Client: What surface does the binder cover on this phage protein?

The target sequence: MLAEQAKRLARINRAALLKSKKKTYKYVKKRIVSSVEIGGSFVQFNRDEISYEAIKAIYKEGYTLQLSNEYGTTILTVIWE

The starting antibody Fv: VH: QVHLVQSGAEVKEPGSSVTVSCKASGGTNNNYIMSWVRQAPGQGLEWMGGILLIFQIRTSAQRFQGRVTFTADESTTTVYMDLSSLRSDDTAVYYCAREDVEIDEADWEIFRTGFQSWGQGTLVTVSS VL: EIVMTQSPATLSLSSGERATLSCRASRSVGDNLAWYQQKPGQAPRLLIYDASTRATGFSARFAGSGSGTEFTLTISSLQSEDSAIYYCQQFDESLSVTFGQGTKVEIK

Structure prediction before any mutation:
């Protein structure tokens, strides 16, 4: 394996590992369902814990998305009325 | 280069609402933030909030606490700012300002570069 | 909440002199700082981003420096067209933005 091949593969694997540590669409939907069951109208997450693909899927399903800074943490709020 | 054209000046009564539109031309994608910045007579710049057009993710400054709403119509490339419960200290020039961004999807990081394009401003006067 | 403090409030200098404008953040913003120029009756114009990167259309006379909490804008040889109010601005990942109160630069 050439050094440039090893470098490129390490970058690809590092990106995939970071992506695999984030919460997925199923997790977000579970939180939404739990909130709906008690009459809630939103759920909140640390922005950094939710995958890009989960956010995209939630947006396509018609949810409203907000970002805010709370005590130095970026919060993603998923809203349904 | 992106051009931003805003709706015309308005005179409003206290307690009413105003909608200011901002139409973009020359843009190629939704990787941008449209923000709203106002400037009262003789005063500095005050950020009100905005919308990231990819996924229409909204944010607002705390002092506008539920009085401001941002919406986008992607088919007409127009962003709207709605400000309700107007009072005399809302008299200002309202600017839309566009920031083209890059998004790193792997760690969901947004690279900011500042507001590259500004609308001409919309004077909103709230009479007493 | 981050407070951006600019000094001096007004800077009156002769043509050809060097202007030095200061901007202080209440906590570290890294390099996430921009500068804007605003002339009377006009919208602001992006001058510097990433603390030190000059925007297209501005002379090399404009230079930004600093990181963290302390930032400086330098205009190396003032010209009459540089008479304006200059704002610093920070931003974060929540899309939030804060402007400083501005420094007015006047040419005598």
């Amino acid at each position: 394996m050439l050094a440039e091949q090893a470098k490129r593969l390490a970058r690809i694997n590092r990106a995939a590992l970071l992506k695999s540590k984030k919460k997925t669409y199923k997790y977000v939907k579970k939180r939404i369902v739990s909130s709906v069951e008690i009459g809630g109208s939103f759920v909140q997450f640390n922005r950094d814990e939710i995958s890009y693909e989960a956010i995209k899927a939630i947006y396509k399903e018609g949810y409203t998305l907000q970002l805010s800074n709370e005590y130095g943490t970026t919060i993603l709020t998923v809203i349904w009325e | 280069q992106v051009h931003l054209v805003q709706s015309g000046a308005e005179v409003k009564e206290p307690g009413s609402s105003v909608t200011v539109s901002c139409k973009a031309s020359g843009g190629t994608n939704n990787n941008y933030i449209m923000s709203w910045v106002r400037q009262a007579p003789g005063q500095g710049l005050e950020w009100m909030g905005g919308i990231l057009l990819i996924f229409q993710i909204r944010t607002s400054a705390q002092r506008f606490q539920g009085r401001v709403t941002f919406t986008a119509d992607e088919s007409t490339t127009t962003v709207y700012m709605d400000l309700s419960s107007l009072r005399s200290d809302d008299t200002a020039v309202y600017y839309c300002a566009r920031e083209d961004v890059e998004i790193d999807e792997a760690d969901w990081e947004i690279f900011r570069t500042g507001f590259q394009s500004w609308g001409q401003g919309t004077l909103v006067t709230v009479s007493s | 909440e981050i407070v951006m403090t600019q000094s001096p409030a007004t800077l009156s200098l002769s043509s050809g002199e060097r202007a030095t404008l200061s901007c202080r953040a209440s906590r570290s913003v890294g390099d996430n700082l921009a500068w804007y120029q605003q002339k009377p009756g006009q919208a602001p114009r992006l001058l510097i981003y990433d603390a030190s990167t000059r925007a297209t259309g501005f002379s090399a006379r404009f230079a930004g420096s600093g990181s963290g909490t302390e930032f400086t804008l330098t205009i190396s040889s003032l010209q009459s067209e540089d008479s304006a109010i200059y704002y610093c601005q920070q931003f974060d990942e929540s899309l939030s933005v804060t402007f400083g109160q501005g420094t007015k630069v006047e040419i005598k």

Consultant: It covers a helical face bearing target Arg47, Tyr52, Ile55 and Tyr59, and a neighbouring strand from Leu65 to Asn69. Numbering is sequential along each chain, and residues labelled heavy or light are the antibody's. Every structure here, and every gain, loss or tie, is a computed estimate rather than a measurement.

Client: Does changing light Glu93 to Gln make the association less stable?

Consultant: No, it is predicted to become more stable. Glu forms a salt bridge with target Arg47 but sits near the negative Asp48. Neutral Gln hydrogen-bonds to Arg47, including through the backbone, and plausibly escapes that repulsion. Heavy Ile103 also gains contact with target Tyr52, while heavy Glu105 loses its hydrogen bond there. This becomes the baseline.

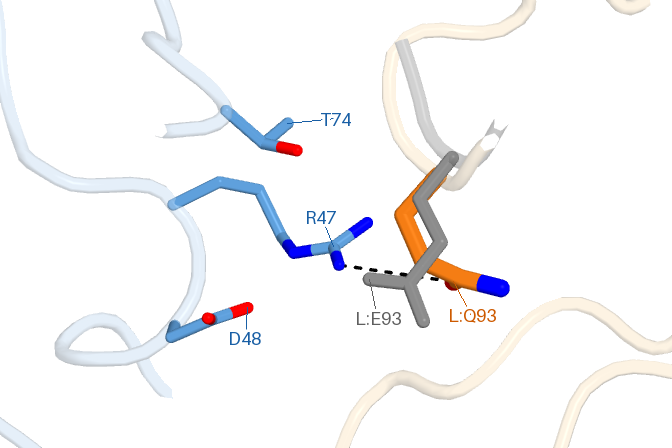
Light Glu93 to Gln near Arg47, Asp48 and Thr74, with the old side chain gray, the new one orange and target residues blue. Throughout, dashed lines are the polar contacts of just the one model drawn; the text goes by what most predictions agree on, which may be fewer bonds.

Client: My budget only covers improved binding. Does heavy Arg112 to Gln with light Phe91 to Ile qualify?

Consultant: It doesn't; predicted binding goes down. Neither position steadily touches the target, before or after. Heavy Ile103 and Ala106 lose contact with target Tyr52 and Ala15, so the effect may come through loop shape.

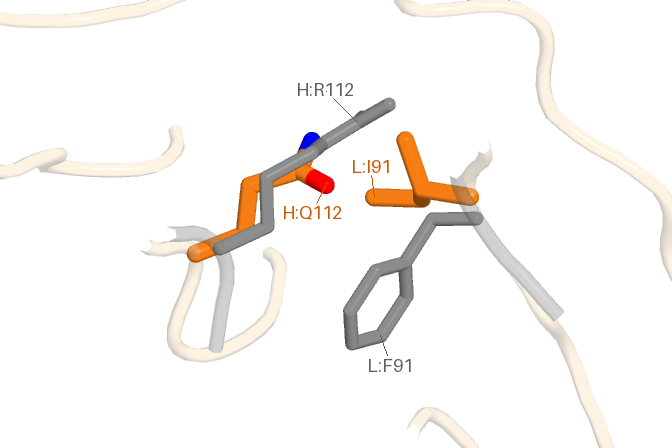
Heavy Arg112 to Gln and light Phe91 to Ile, with no target residue close enough to show.

Client: Might light Arg27 to Lys with light Leu95 to Asn bind more poorly?

Consultant: Yes, much poorer binding is expected. Leu95 rests against target Leu67, which polar Asn hardly reaches, and position 27 loses a marginal contact with target Asn69. Heavy Thr59 and Trp108 lose hydrogen bonds too. Breaking the leucine pairing is a plausible cause, though neither change appears alone.

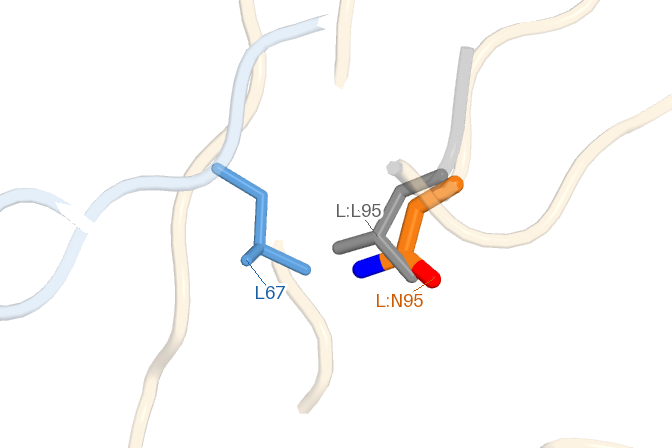
Light Leu95 to Asn beside target Leu67.

Client: Can I order heavy Gln56 to Arg with light Gln93 to Glu without risking binding?

Consultant: No, predicted binding drops sharply. Arg keeps the contact with target Tyr59 and adds a hydrogen bond, but the restored Glu only grazes Arg47 and Thr74, losing Gln's hydrogen bonds. That fits the first round, although Arg may contribute.

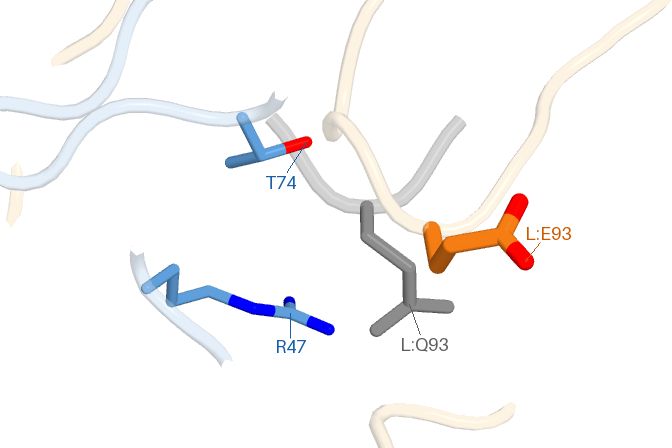
Light Gln93 to Glu near target Arg47 and Thr74.

Client: Does heavy Thr59 to Ala destabilize the complex?

Consultant: No, computed stability is about the same. Thr hydrogen-bonds to the backbone of target Leu67, whereas Ala scarcely touches that residue, so the bond seems dispensable. The baseline keeps Thr.

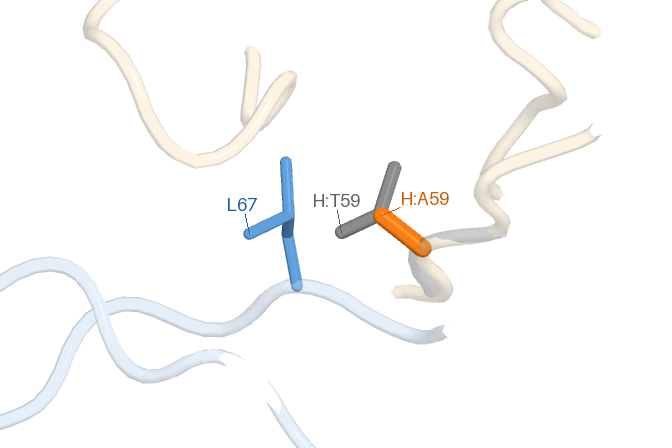
Heavy Thr59 to Ala beside target Leu67.

Client: Does heavy Asp104 to Phe with light Val97 to Ala earn a place in my budget?

Consultant: It does; predicted binding goes up. Asp has no steady contact, whereas Phe lies against target Ala15, a small nonpolar surface suited to a ring. Position 97 makes no lasting contact either way, and light Ser94 gains one with target Leu67. Phe is the likelier contributor, but the changes come together, and both join the baseline.

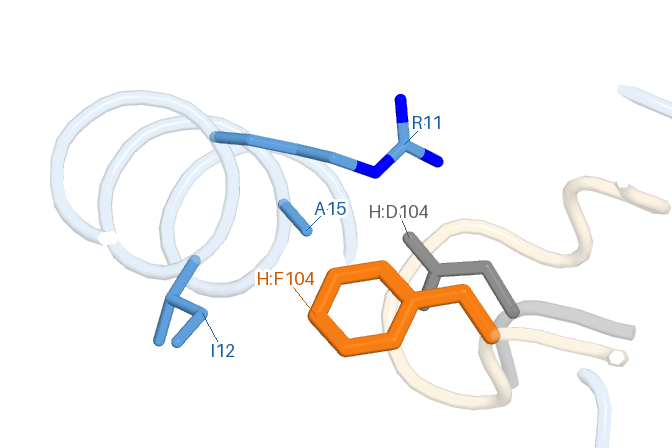
Heavy Asp104 to Phe near target Arg11, Ile12 and Ala15.

Client: Would you expect heavy Trp108 to Val to bind more poorly?

Consultant: Yes, the prediction is poorer. Trp spans target Arg47, Tyr52 and Ile55; the smaller Val meets Lys22, Asp48 and Ile50 instead. Its backbone hydrogen bond with Arg47 and new polar contacts elsewhere apparently cannot replace the broad ring, and light Gln93 loses its bonds to Arg47.

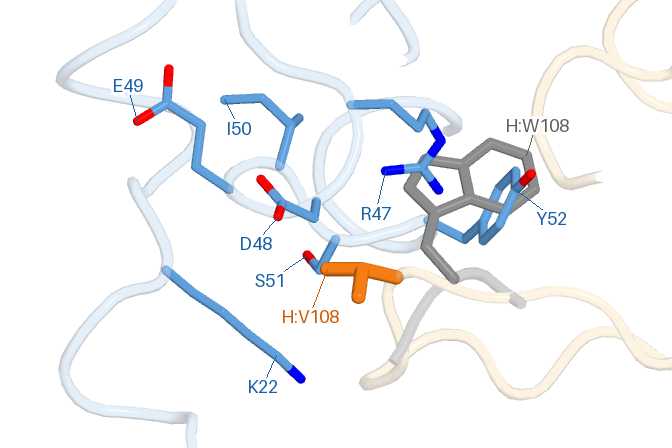
Heavy Trp108 to Val amid target Lys22, Arg47, Asp48, Ile50 and Tyr52.

Client: Is heavy Phe104 to Asp with heavy Trp108 to Arg a safe order?

Consultant: No, binding likely falls a long way. Neither charged replacement holds a contact, so Phe's hold on target Ala15 and Trp's on Arg47, Tyr52 and Ile55 vanish together. Light Gln93 again lets go of Arg47.

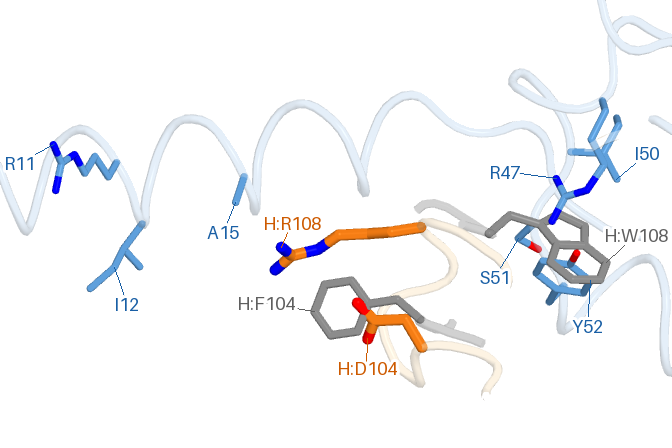
Heavy Phe104 to Asp and Trp108 to Arg near target Ala15, Arg47 and Tyr52.

Client: Does heavy Gln56 to Trp with heavy Trp108 to Asp weaken the association?

Consultant: Yes, greatly, in the prediction. The original residues touch target Tyr59 and the Tyr52 patch, respectively. The variant has no reliable modelled placement, so contacts cannot explain the loss or divide the blame.

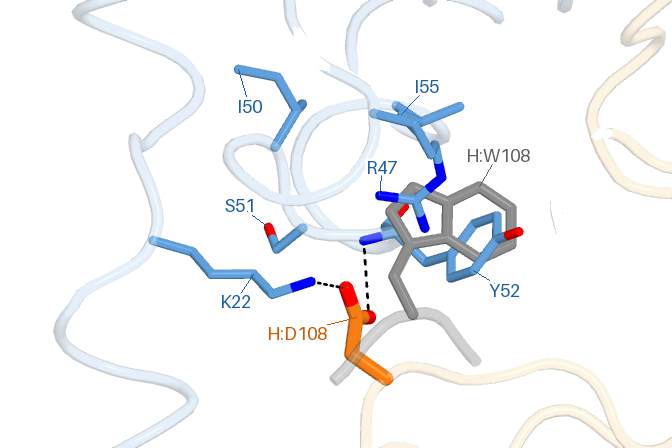
Heavy Trp108 to Asp, shown with target Arg47, Tyr52 and Ile55.

Client: Does heavy Trp108 to Tyr qualify as an improvement?

Consultant: It doesn't; predicted binding goes far down. Tyr still touches target Arg47, Tyr52 and Ile55, but light Gln93 loses its bonds to Arg47, as with Val and Arg. Trp's particular shape may support that neighbouring interaction, though the contacts don't explain why Tyr fares so badly.

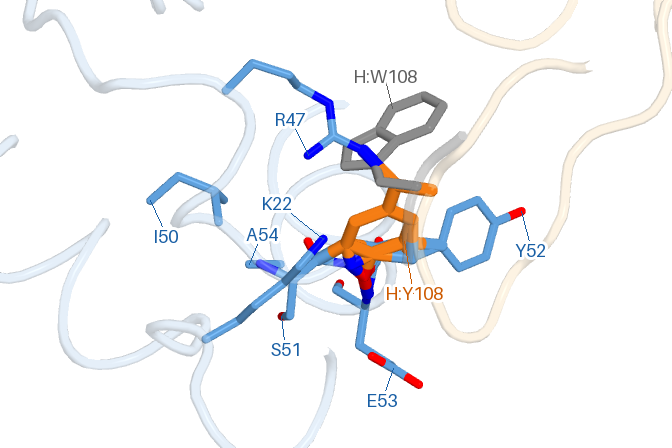
Heavy Trp108 to Tyr near target Arg47, Ile50 and Tyr52.

Client: Might heavy Ile57 to Met with heavy Glu105 to Asp bind less well?

Consultant: Yes, weaker binding is expected. Ile lies along target Leu65, Gln66 and Leu67; flexible Met trades Gln66 for Ile55. Asp, like Glu, touches target Tyr52. Branched Ile may fit the strand better, but the two effects cannot be separated.

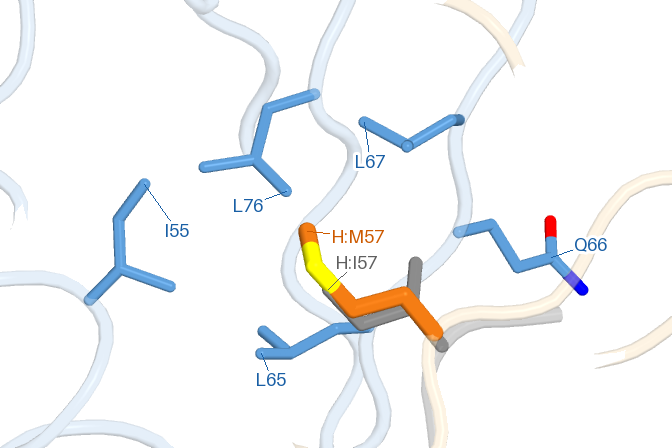
Heavy Ile57 to Met near target Ile55, Leu65, Gln66 and Leu67.

Client: Can I order heavy Thr59 to Pro with light Asp92 to Val and keep my binding?

Consultant: No, a steep drop is predicted, with no dependable binding arrangement. Neither new side chain can make the original hydrogen bonds, to target Leu67 and Asn69 respectively. Since Ala is tolerated at 59, I suspect Pro's backbone constraint or the loss of Asp.

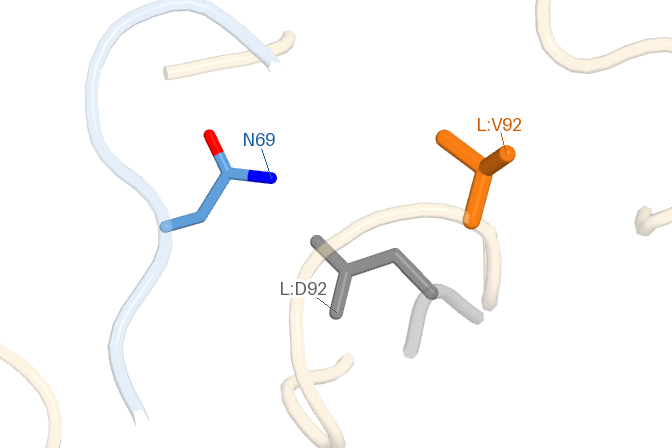
Light Asp92 to Val near target Asn69, with the variant laid onto the earlier design's pose.

Client: Does heavy Thr59 to His make the complex less stable?

Consultant: Yes, modelled stability falls. His replaces the hydrogen bond with packing against target Leu67 and Ser68. Light Ser94 loses its packing along that strand, though it gains a hydrogen bond to Asn69. Given Ala's tie, crowding is the likely problem.

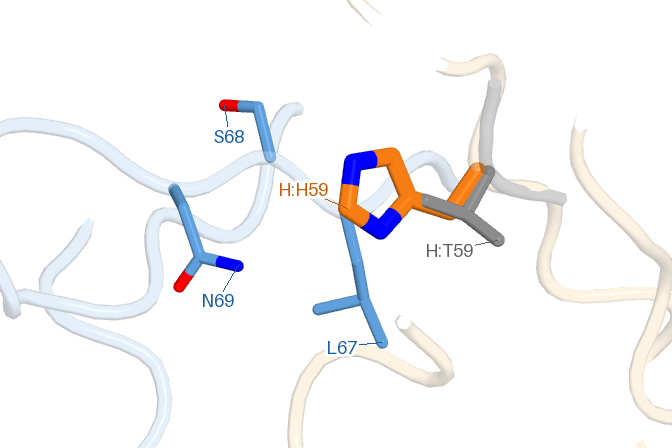
Heavy Thr59 to His beside target Leu67, Ser68 and Asn69.

Client: Is heavy Glu105 to Ile worth funding for better binding?

Consultant: It isn't; computed binding goes down. Both side chains rest against target Tyr52, so the contacts leave this unexplained.

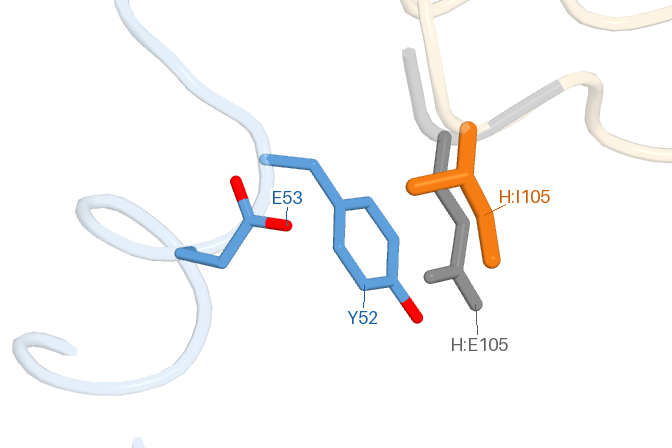
Heavy Glu105 to Ile near target Tyr52 and Glu53.

Client: Should I expect poorer binding from light Ser94 to Tyr?

Consultant: Yes, far poorer by prediction. Ser nestles against target Leu67, Ser68 and Asn69, while Tyr contacts Arg47 instead. The ring is probably too bulky for Ser's place.

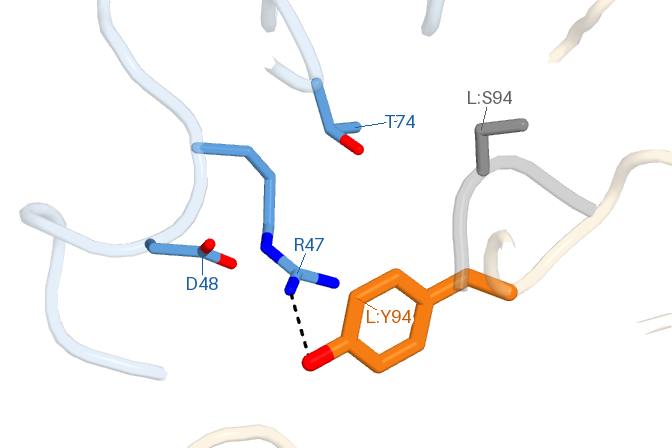
Light Ser94 to Tyr near target Arg47, Asp48 and Thr74, with the old binder laid onto the new pose.

Client: Can I safely order heavy Arg58 to Glu with light Ser94 to Ala?

Consultant: No, binding is expected to drop heavily. Glu keeps the backbone hydrogen bonds with target Leu65 and Leu67, and Ala keeps Ser's neighbours. The charge reversal or the missing hydroxyl could matter, but the contacts don't settle it.

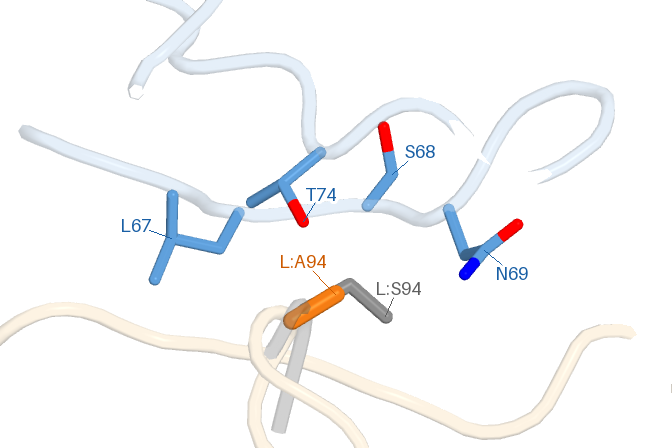
Light Ser94 to Ala beside target Leu67, Ser68, Asn69 and Thr74.

Client: Which design comes out best overall?

Consultant: The baseline carrying light Glu93 to Gln, heavy Asp104 to Phe and light Val97 to Ala. It is predicted to bind far better than the start, with a confidently modelled interface.

Its sequence: VH: QVHLVQSGAEVKEPGSSVTVSCKASGGTNNNYIMSWVRQAPGQGLEWMGGILLIFQIRTSAQRFQGRVTFTADESTTTVYMDLSSLRSDDTAVYYCAREDVEIFEADWEIFRTGFQSWGQGTLVTVSS VL: EIVMTQSPATLSLSSGERATLSCRASRSVGDNLAWYQQKPGQAPRLLIYDASTRATGFSARFAGSGSGTEFTLTISSLQSEDSAIYYCQQFDQSLSATFGQGTKVEIK

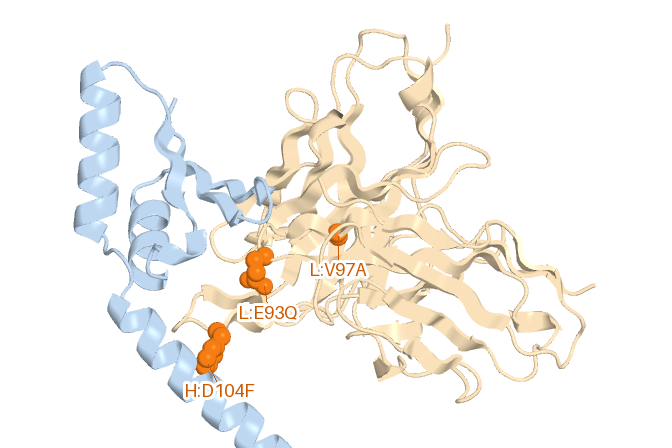
The final complex, with the target pale blue, the binder pale orange and side chains that differ from the start as orange spheres.

Client: So what does this target want from a binder?

Consultant: On the helices, the predictions favor Trp at heavy 108 against target Arg47, Tyr52 and Ile55, neutral hydrogen-bonding Gln at light 93, and Glu over Ile at heavy 105. Phe at heavy 104 probably helps by covering Ala15. Heavy Phe55, never varied, covers the helix from Tyr52 to Tyr59.

Along the target strand, they favor small residues at heavy 59 and light 94, beside the backbone pairing of heavy Arg58. Nonpolar heavy Ile57 and light Leu95, and hydrogen-bonding light Asp92, look worth keeping, though that evidence comes from paired changes. Avoid bulk beside the strand, negative charge near target Asp48, and replacing heavy Trp108, even with Tyr.